Side-chain recognition between a minibinder and a tail tape measure chaperone protein

The target was a tail tape measure chaperone protein, or possibly one domain of it. Its site was largely helical, with methionines and other nonpolar residues lying among glutamates.

Target sequence: MIKITLQNEEGKTFTVKQKSITTRGMRELIKFHAQVEKVEAGELEMSELQLIDEMIQLVADLFLDPRVTFDAIQDSISADDLMPTIEDIFSNAMGANDEEKKA

Starting binder, 85 residues: SPYPRPKTRKEHEELNSYLVQELLGKLAMYFLVKFQMILTKQRLAPAGGGRARYLRARYRRLRGKANTVFAMMEETIQDLWDLNH

The predicted pose of the binder on its target:
């Protein structure tokens, strides 16, 4: 199960829960991974800001709920909490064997 | 393969779904580690002295973690192959 807690425009907190990553979400993850590989190889240049923005959009793409948007994530989650939040989302997406090895 | 051979179509489908979910989770973790490596490398470019040594050490640790997760993905891929062949 994946979940994310966000704030709406009125500042009210809401949580979106989803059983698993969708096929579309997985496709976007694979596409971004290929892009990151090109950046590492020097075949593509992206700034840290561009990389972070693409990661935020990828997280938005993991969820079916239309309230989970780039803007909602950017406005709800502090810079210091962004990577821990993403790590938690991906950790919860992993199966039982990955949980044992992650520990 | 550490998994017992399924005896029914339902057991086969359940094991296949489980292994796919394991692979997806490992792929997501691999991606996150690779992303952290790229950020570390970009931060390293302008750094010098002790900060540069710290960031290089962090990059090496992340690379080791990435290699470990990739090996775990290869094991799951082999399990999927064995299940379906």
């Amino acid at each position: 199960m994946i979940k994310i807690t966000l704030q709406n425009e009125e500042g009210k907190t809401f949580t979106v829960k989803q059983k698993s990553i969708t096929t579309r979400g997985m496709r976007e993850l694979i596409k971004f991974h290929a892009q990151v590989e090109k950046v590492e190889a020097g075949e593509l240049e992206m700034s840290e800001l561009q990389l972070i923005d693409e990661m935020i959009q990828l997280v938005a793409d993991l969820f079916l709920d239309p309230r989970v948007t780039f803007d909602a994530i950017q406005d709800s989650i502090s810079a210091d909490d962004l990577m821990p939040t993403i790590e938690d989302i991906f950790s919860n997406a992993m199966g039982a064997n990955d949980e044992e090895k992650k520990a | 393969s550490p998994y017992p051979r399924p005896k029914t179509r339902k057991e086969h489908e359940e094991l296949n779904s489980y292994l796919v979910q394991e692979l997806l989770g490992k792929l997501a973790m691999y991606f996150l580690v690779k992303f952290q490596m790229i950020l570390t490398k970009q931060r390293l470019a302008p750094a010098g002295g002790g900060r540069a040594r710290y960031l290089r050490a962090r990059y090496r640790r992340l690379r080791g973690k990435a290699n470990t997760v990739f090996a775990m993905m290869e094991e799951t891929i082999q399990d999927l192959w064995d299940l379906n062949h």

All structures and binding effects here were model predictions, and experiments might show otherwise. Each round mutated the working design, the best binder up to that point.

1. With leucine 39 to arginine and tyrosine 59 to lysine, the binder was predicted to bind more tightly. On its first helix, Leu39 had only grazed target Glu48 and Leu51, whereas Arg39 formed a salt bridge with that glutamate. On its second, position 59 lost a hydrogen bond to target Glu40. The pose also shifted, leaving the credit uncertain. Both mutations were kept.

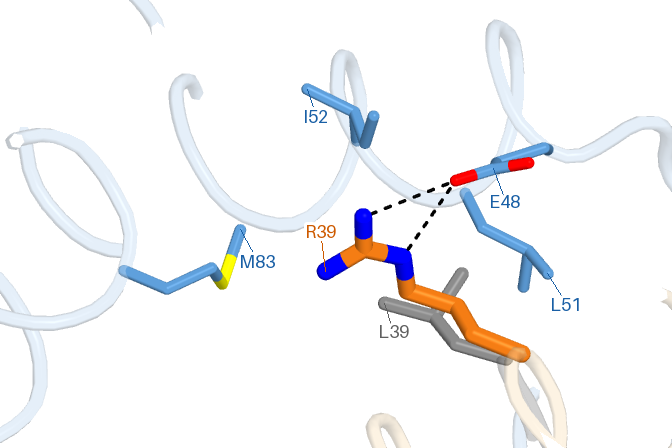
Leucine 39 to arginine, with the old side chain gray, the new one orange, and target Glu48, Leu51, Ile52 and Met83 blue. Here and below, any dashes link polar atoms that lie close in one sampled model; the text follows the consensus of the predictions, so the two can differ.

2. For glutamine 21 to valine with glutamine 36 to serine, predicted binding was sharply down. Binder Gln21 had lain against target Ser20 and Ile21, hydrogen bonding to the latter's backbone, while binder Gln36 had touched target Met83. The variant could not be placed reliably.

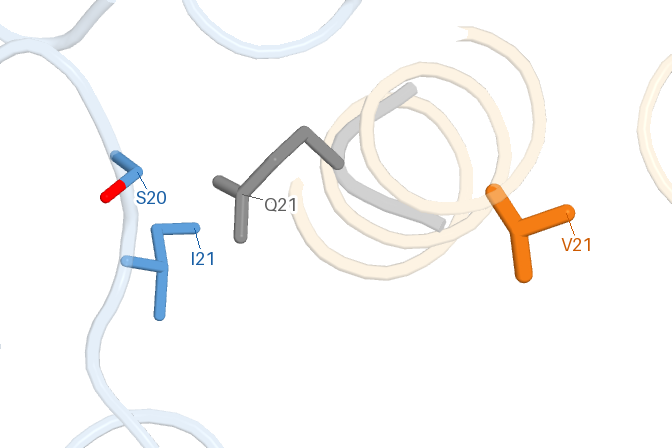
Glutamine 21 to valine, overlaid on the earlier pose beside target Ser20 and Ile21.

3. Mutating glutamine 21 to phenylalanine and glutamine 42 to asparagine greatly weakened modelled binding. No dependable pose emerged. The glutamines had hydrogen bonded to the target backbone at Ile21 and Met46, respectively. A phenyl ring cannot make such a bond, and asparagine may have been too short.

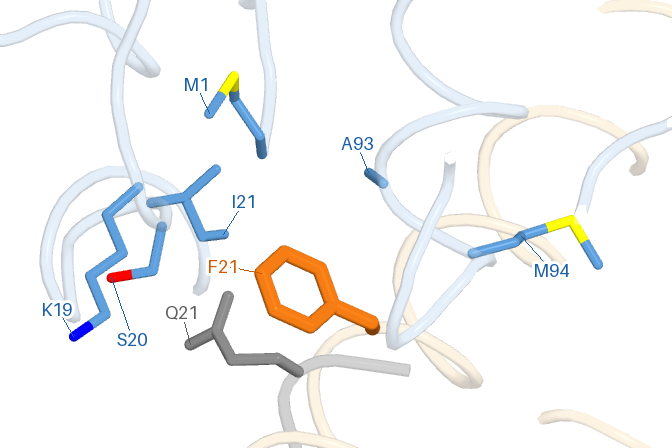
Glutamine 21 to phenylalanine, near target Ser20, Ile21 and Met94.

4. Once glycine 25 to phenylalanine and lysine 26 to valine were introduced, the binder was expected to bind far more loosely. Its Gly25 had skimmed target Phe90, Ala93 and Met94, and its Lys26 had rested on that methionine. The ring may have lacked room, but there was no trustworthy pose to show it.

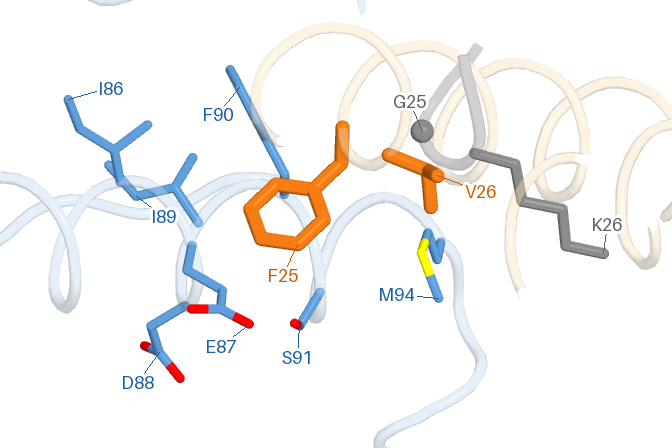
Glycine 25 to phenylalanine and lysine 26 to valine, overlaid on the earlier pose near target Phe90 and Met94.

5. For phenylalanine 31 to isoleucine, computed binding was up by a wide margin. Binder Ile31 retained the ring's contacts with target Phe32 and His33 and added target Leu29, while binder Tyr30 came against the same histidine. The smaller, branched side chain probably let the helices fit together better. The mutation joined the working design.

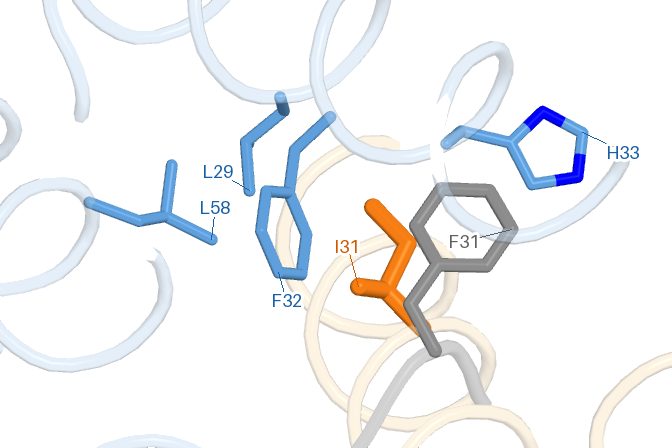
Phenylalanine 31 to isoleucine, among target Leu29, Phe32, His33 and Leu58.

6. Glutamine 21 to phenylalanine, this time alone, severely weakened predicted binding. The ring still touched target Ser20 but lost both the packing and the backbone hydrogen bond at target Ile21. This suggested that the target loop needed a polar partner.

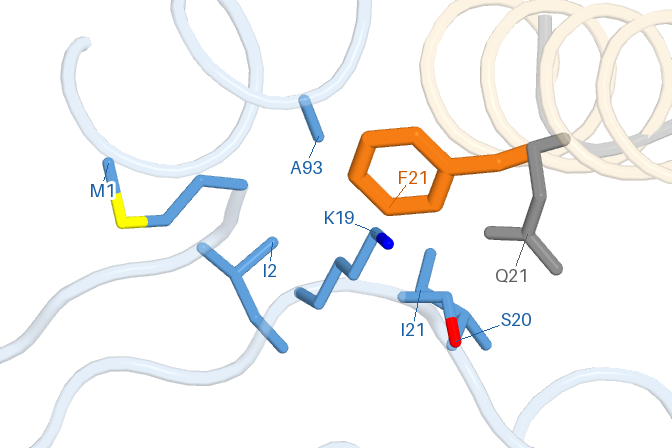
Glutamine 21 to phenylalanine, beside target Lys19, Ser20, Ile21 and Ala93.

7. With glycine 25 to leucine and arginine 39 to glutamate, the modelled binder held much more loosely. Its Leu25 pressed on target Ile21, Ala93 and Met94, while its Leu32 lost target Phe90. Binder Glu39 put a negative charge beside target Glu48 in place of the salt bridge. Repulsion, crowding or both could have been responsible.

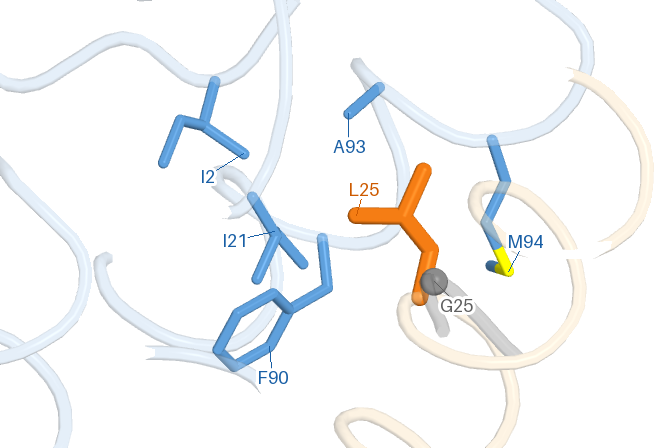
Glycine 25 to leucine, facing target Ile21, Phe90, Ala93 and Met94.

8. For glutamine 21 to tryptophan with phenylalanine 35 to tryptophan, predicted binding fell steeply. Binder Trp35 kept the old nonpolar contacts and added a hydrogen bond to the backbone of target Leu51. Binder Trp21 reached target Asn97 but gave up the bond to target Ile21, a plausible cause in light of round 6.

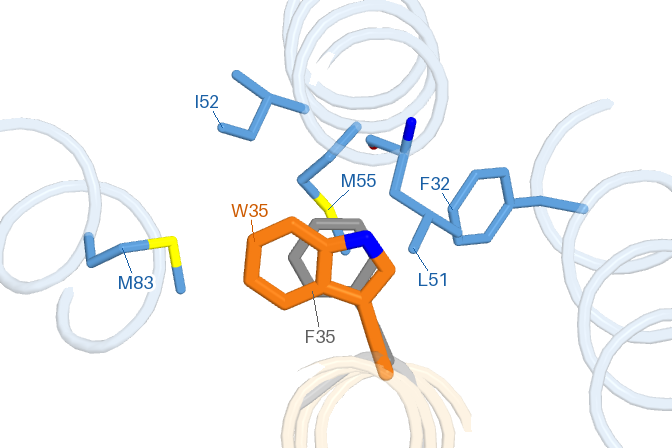
Phenylalanine 35 to tryptophan, among target Phe32, Leu51, Ile52, Met55 and Met83.

9. Leucine 24 to tyrosine weakened computed binding. The leucine had touched target Ile21 and Met26, whereas the tyrosine lay against target Met26, Leu29 and Ile30. Binder Gln21 also stopped packing against target Ile21, so the larger ring may have loosened the hold on that loop.

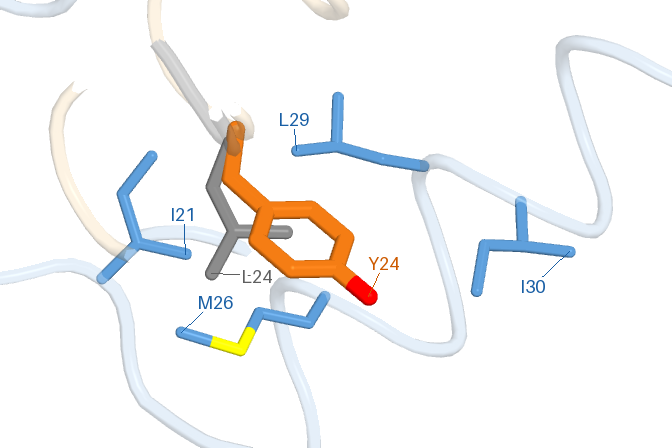
Leucine 24 to tyrosine, near target Ile21, Met26, Leu29 and Ile30.

10. Once glutamate 22 to leucine and phenylalanine 35 to valine were in place, tighter binding was predicted. Binder Glu22 had lacked a steady partner, but Leu22 met target Met94. Binder Val35 kept target Phe32 and Met55 while giving up Leu51, Ile52 and Met83. New nonpolar contact or reduced bulk may have helped, and both mutations were carried forward.

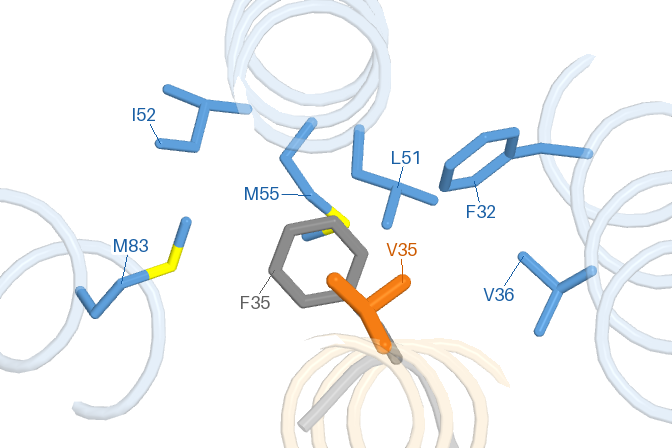
Phenylalanine 35 to valine, with target Phe32, Leu51, Ile52, Met55 and Met83.

11. For lysine 34 to methionine with arginine 43 to glutamate, expected binding was far down, and no reliable pose was found. Binder Lys34 had formed salt bridges with target Glu37 and Glu40, and binder Arg43 with target Glu48. Removing one charge and reversing the other probably spoiled the match to this acidic surface.

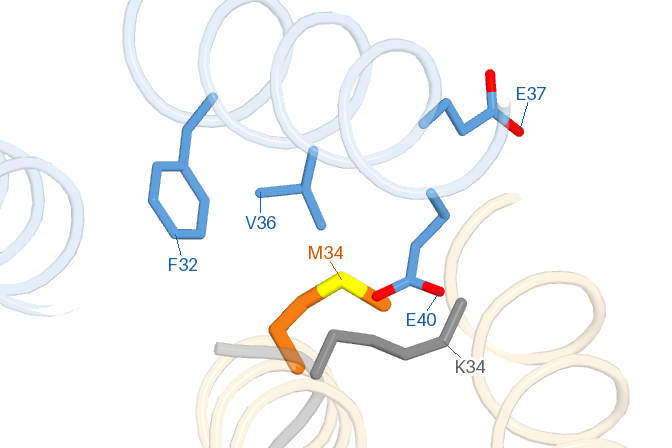
Lysine 34 to methionine, near target Val36, Glu37 and Glu40.

12. Leucine 24 to histidine and methionine 29 to glycine together greatly reduced predicted affinity. Binder His24 kept target Met26 but lost Ile21 and Leu29. Binder Met29 had spanned target Glu87, Phe90, Ser91 and Met94, a surface that glycine scarcely reached. Lost packing was a likely cause, and glycine may also have destabilized the helix.

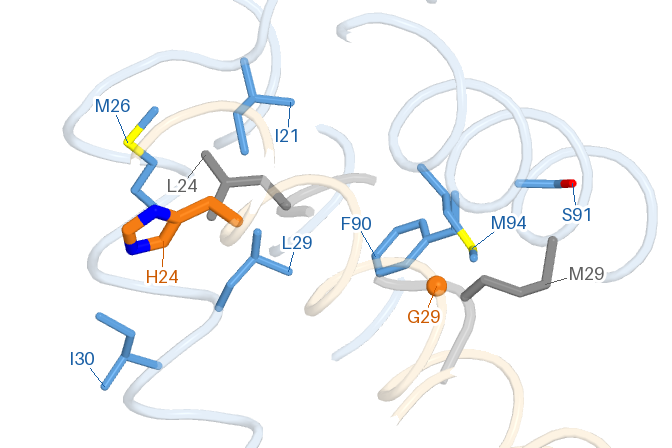
Leucine 24 to histidine and methionine 29 to glycine, with target Ile21, Met26, Phe90 and Met94.

13. With tyrosine 3 to aspartate and lysine 34 to tyrosine, the binder was computed to bind more loosely. Its loop position 3 lost a glancing contact with target Lys101. Its Tyr34 lay against target Val36 and Glu40 without the lysine's salt bridges, which seemed the more important loss.

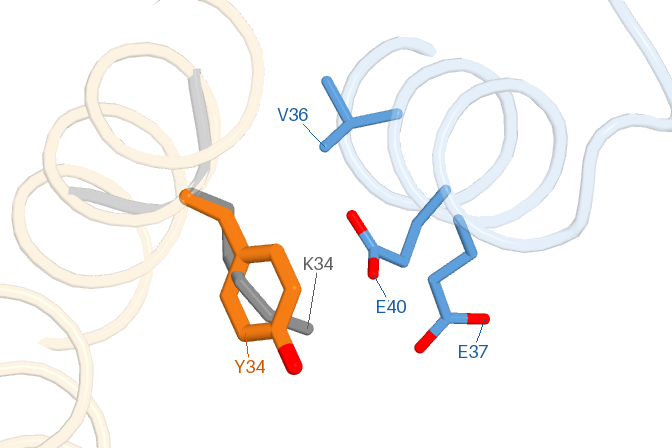
Lysine 34 to tyrosine, beside target Val36, Glu37 and Glu40.

14. For glutamine 36 to methionine with arginine 39 to isoleucine, predicted binding was essentially flat. Binder position 36 still touched target Met83. Binder Ile39 lost the salt bridge but packed against target Glu48 and Leu51, so nonpolar contact may have compensated. Neither mutation was kept.

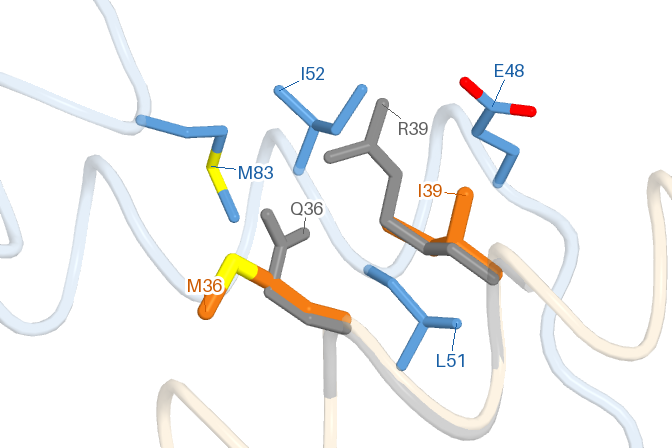
Arginine 39 to isoleucine and glutamine 36 to methionine, with target Glu48, Leu51, Ile52 and Met83.

15. Glycine 25 to valine and lysine 65 to tryptophan left modelled binding about as it was. Binder Val25 settled against target Phe90, Ala93 and Met94, while position 65, on the binder's second helix, traded a salt bridge with target Glu87 for packing. Gains and losses may have cancelled, and the working design stayed unchanged.

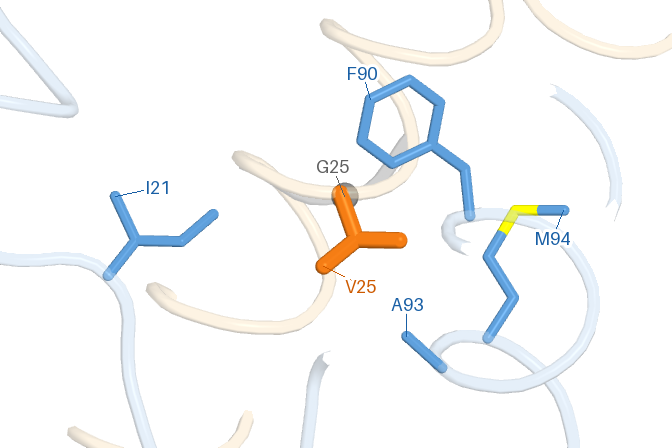
Glycine 25 to valine, facing target Ile21, Phe90, Ala93 and Met94.

16. After isoleucine 31 to leucine and methionine 37 to arginine, much looser binding was predicted. The binder took a different pose, its position 31 leaving target Leu29, Phe32 and His33 for Met83. Its Met37 had brushed target Glu40, whereas Arg37 paired with target Glu48. Either mutation could have driven the rearrangement.

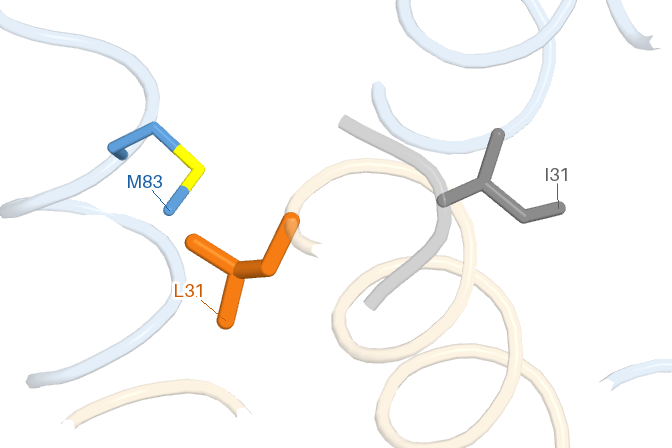
Isoleucine 31 to leucine near target Met83, with the old binder overlaid on the new pose.

17. For alanine 28 to isoleucine, computed binding was down. Binder Ile28 kept target Phe90 and added Leu29, but binder Met29 lost target Phe90 and Ser91, and binder Lys26 lost target Met94. The added bulk apparently lifted its neighbours off the surface.

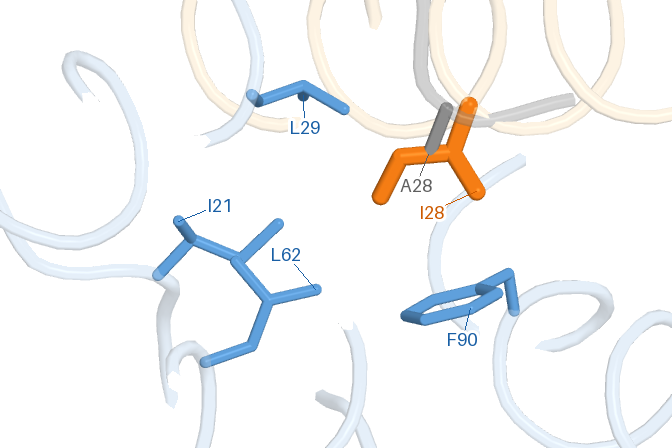
Alanine 28 to isoleucine, among target Ile21, Leu29, Leu62 and Phe90.

18. Glycine 25 to methionine with alanine 28 to tryptophan greatly weakened predicted binding. Binder Met25 covered target Phe90, Ala93 and Met94, and binder Trp28 reached beyond the alanine's range to target Leu29, Met55, Leu58, Val59 and Leu62. Binder Tyr18, Gln21 and Met72 all lost packing, suggesting that deeper burial cost the fit elsewhere.

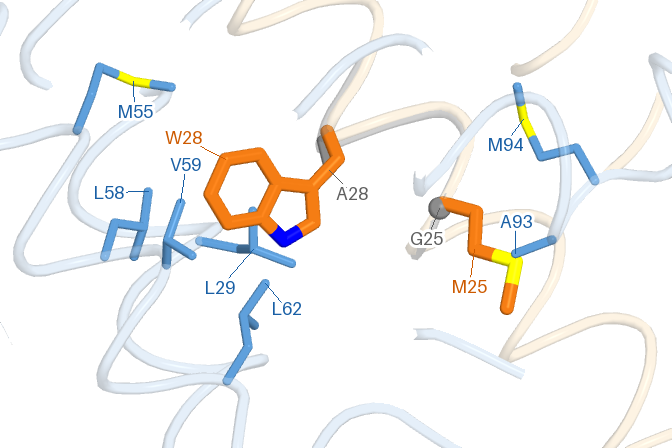
Alanine 28 to tryptophan and glycine 25 to methionine, with target Leu29, Met55, Leu58, Leu62 and Met94.

The best design was that of round 10, predicted to bind far better than the start. It carried glutamate 22 to leucine, phenylalanine 31 to isoleucine, phenylalanine 35 to valine, leucine 39 to arginine and tyrosine 59 to lysine.

Final sequence: SPYPRPKTRKEHEELNSYLVQLLLGKLAMYILVKVQMIRTKQRLAPAGGGRARYLRARKRRLRGKANTVFAMMEETIQDLWDLNH

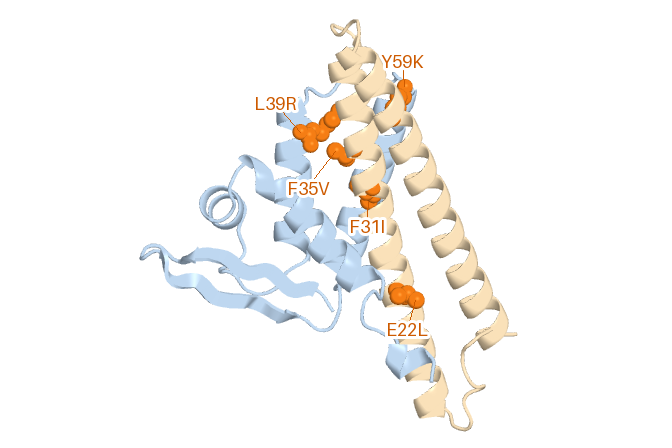
The final complex, with the target pale blue, the binder pale orange and the side chains that differ from the start as orange spheres.

The predictions favored an interface carried by the binder's first helix, with nonpolar side chains of modest size along its middle. The clearest case was binder Ile31, against target Leu29, Phe32 and His33. Binder Leu24 and Ala28 outperformed larger replacements, while support for its Leu22, Met29 and Val35 came only from paired mutations. On either side, the predictions favored polar partners: binder Gln21 for the backbone of target Ile21, and binder Lys34 and Arg43 for target Glu37, Glu40 and Glu48. Binder position 39 accepted arginine or, in one pairing, isoleucine.

The changes to avoid in the binder, by these predictions, were loss of the amide at 21 and added bulk at 24 or 28. Paired mutations also argued, less conclusively, against anything larger than valine at 25, glycine at 29, a neutral residue at 34, and glutamate at 39 or 43.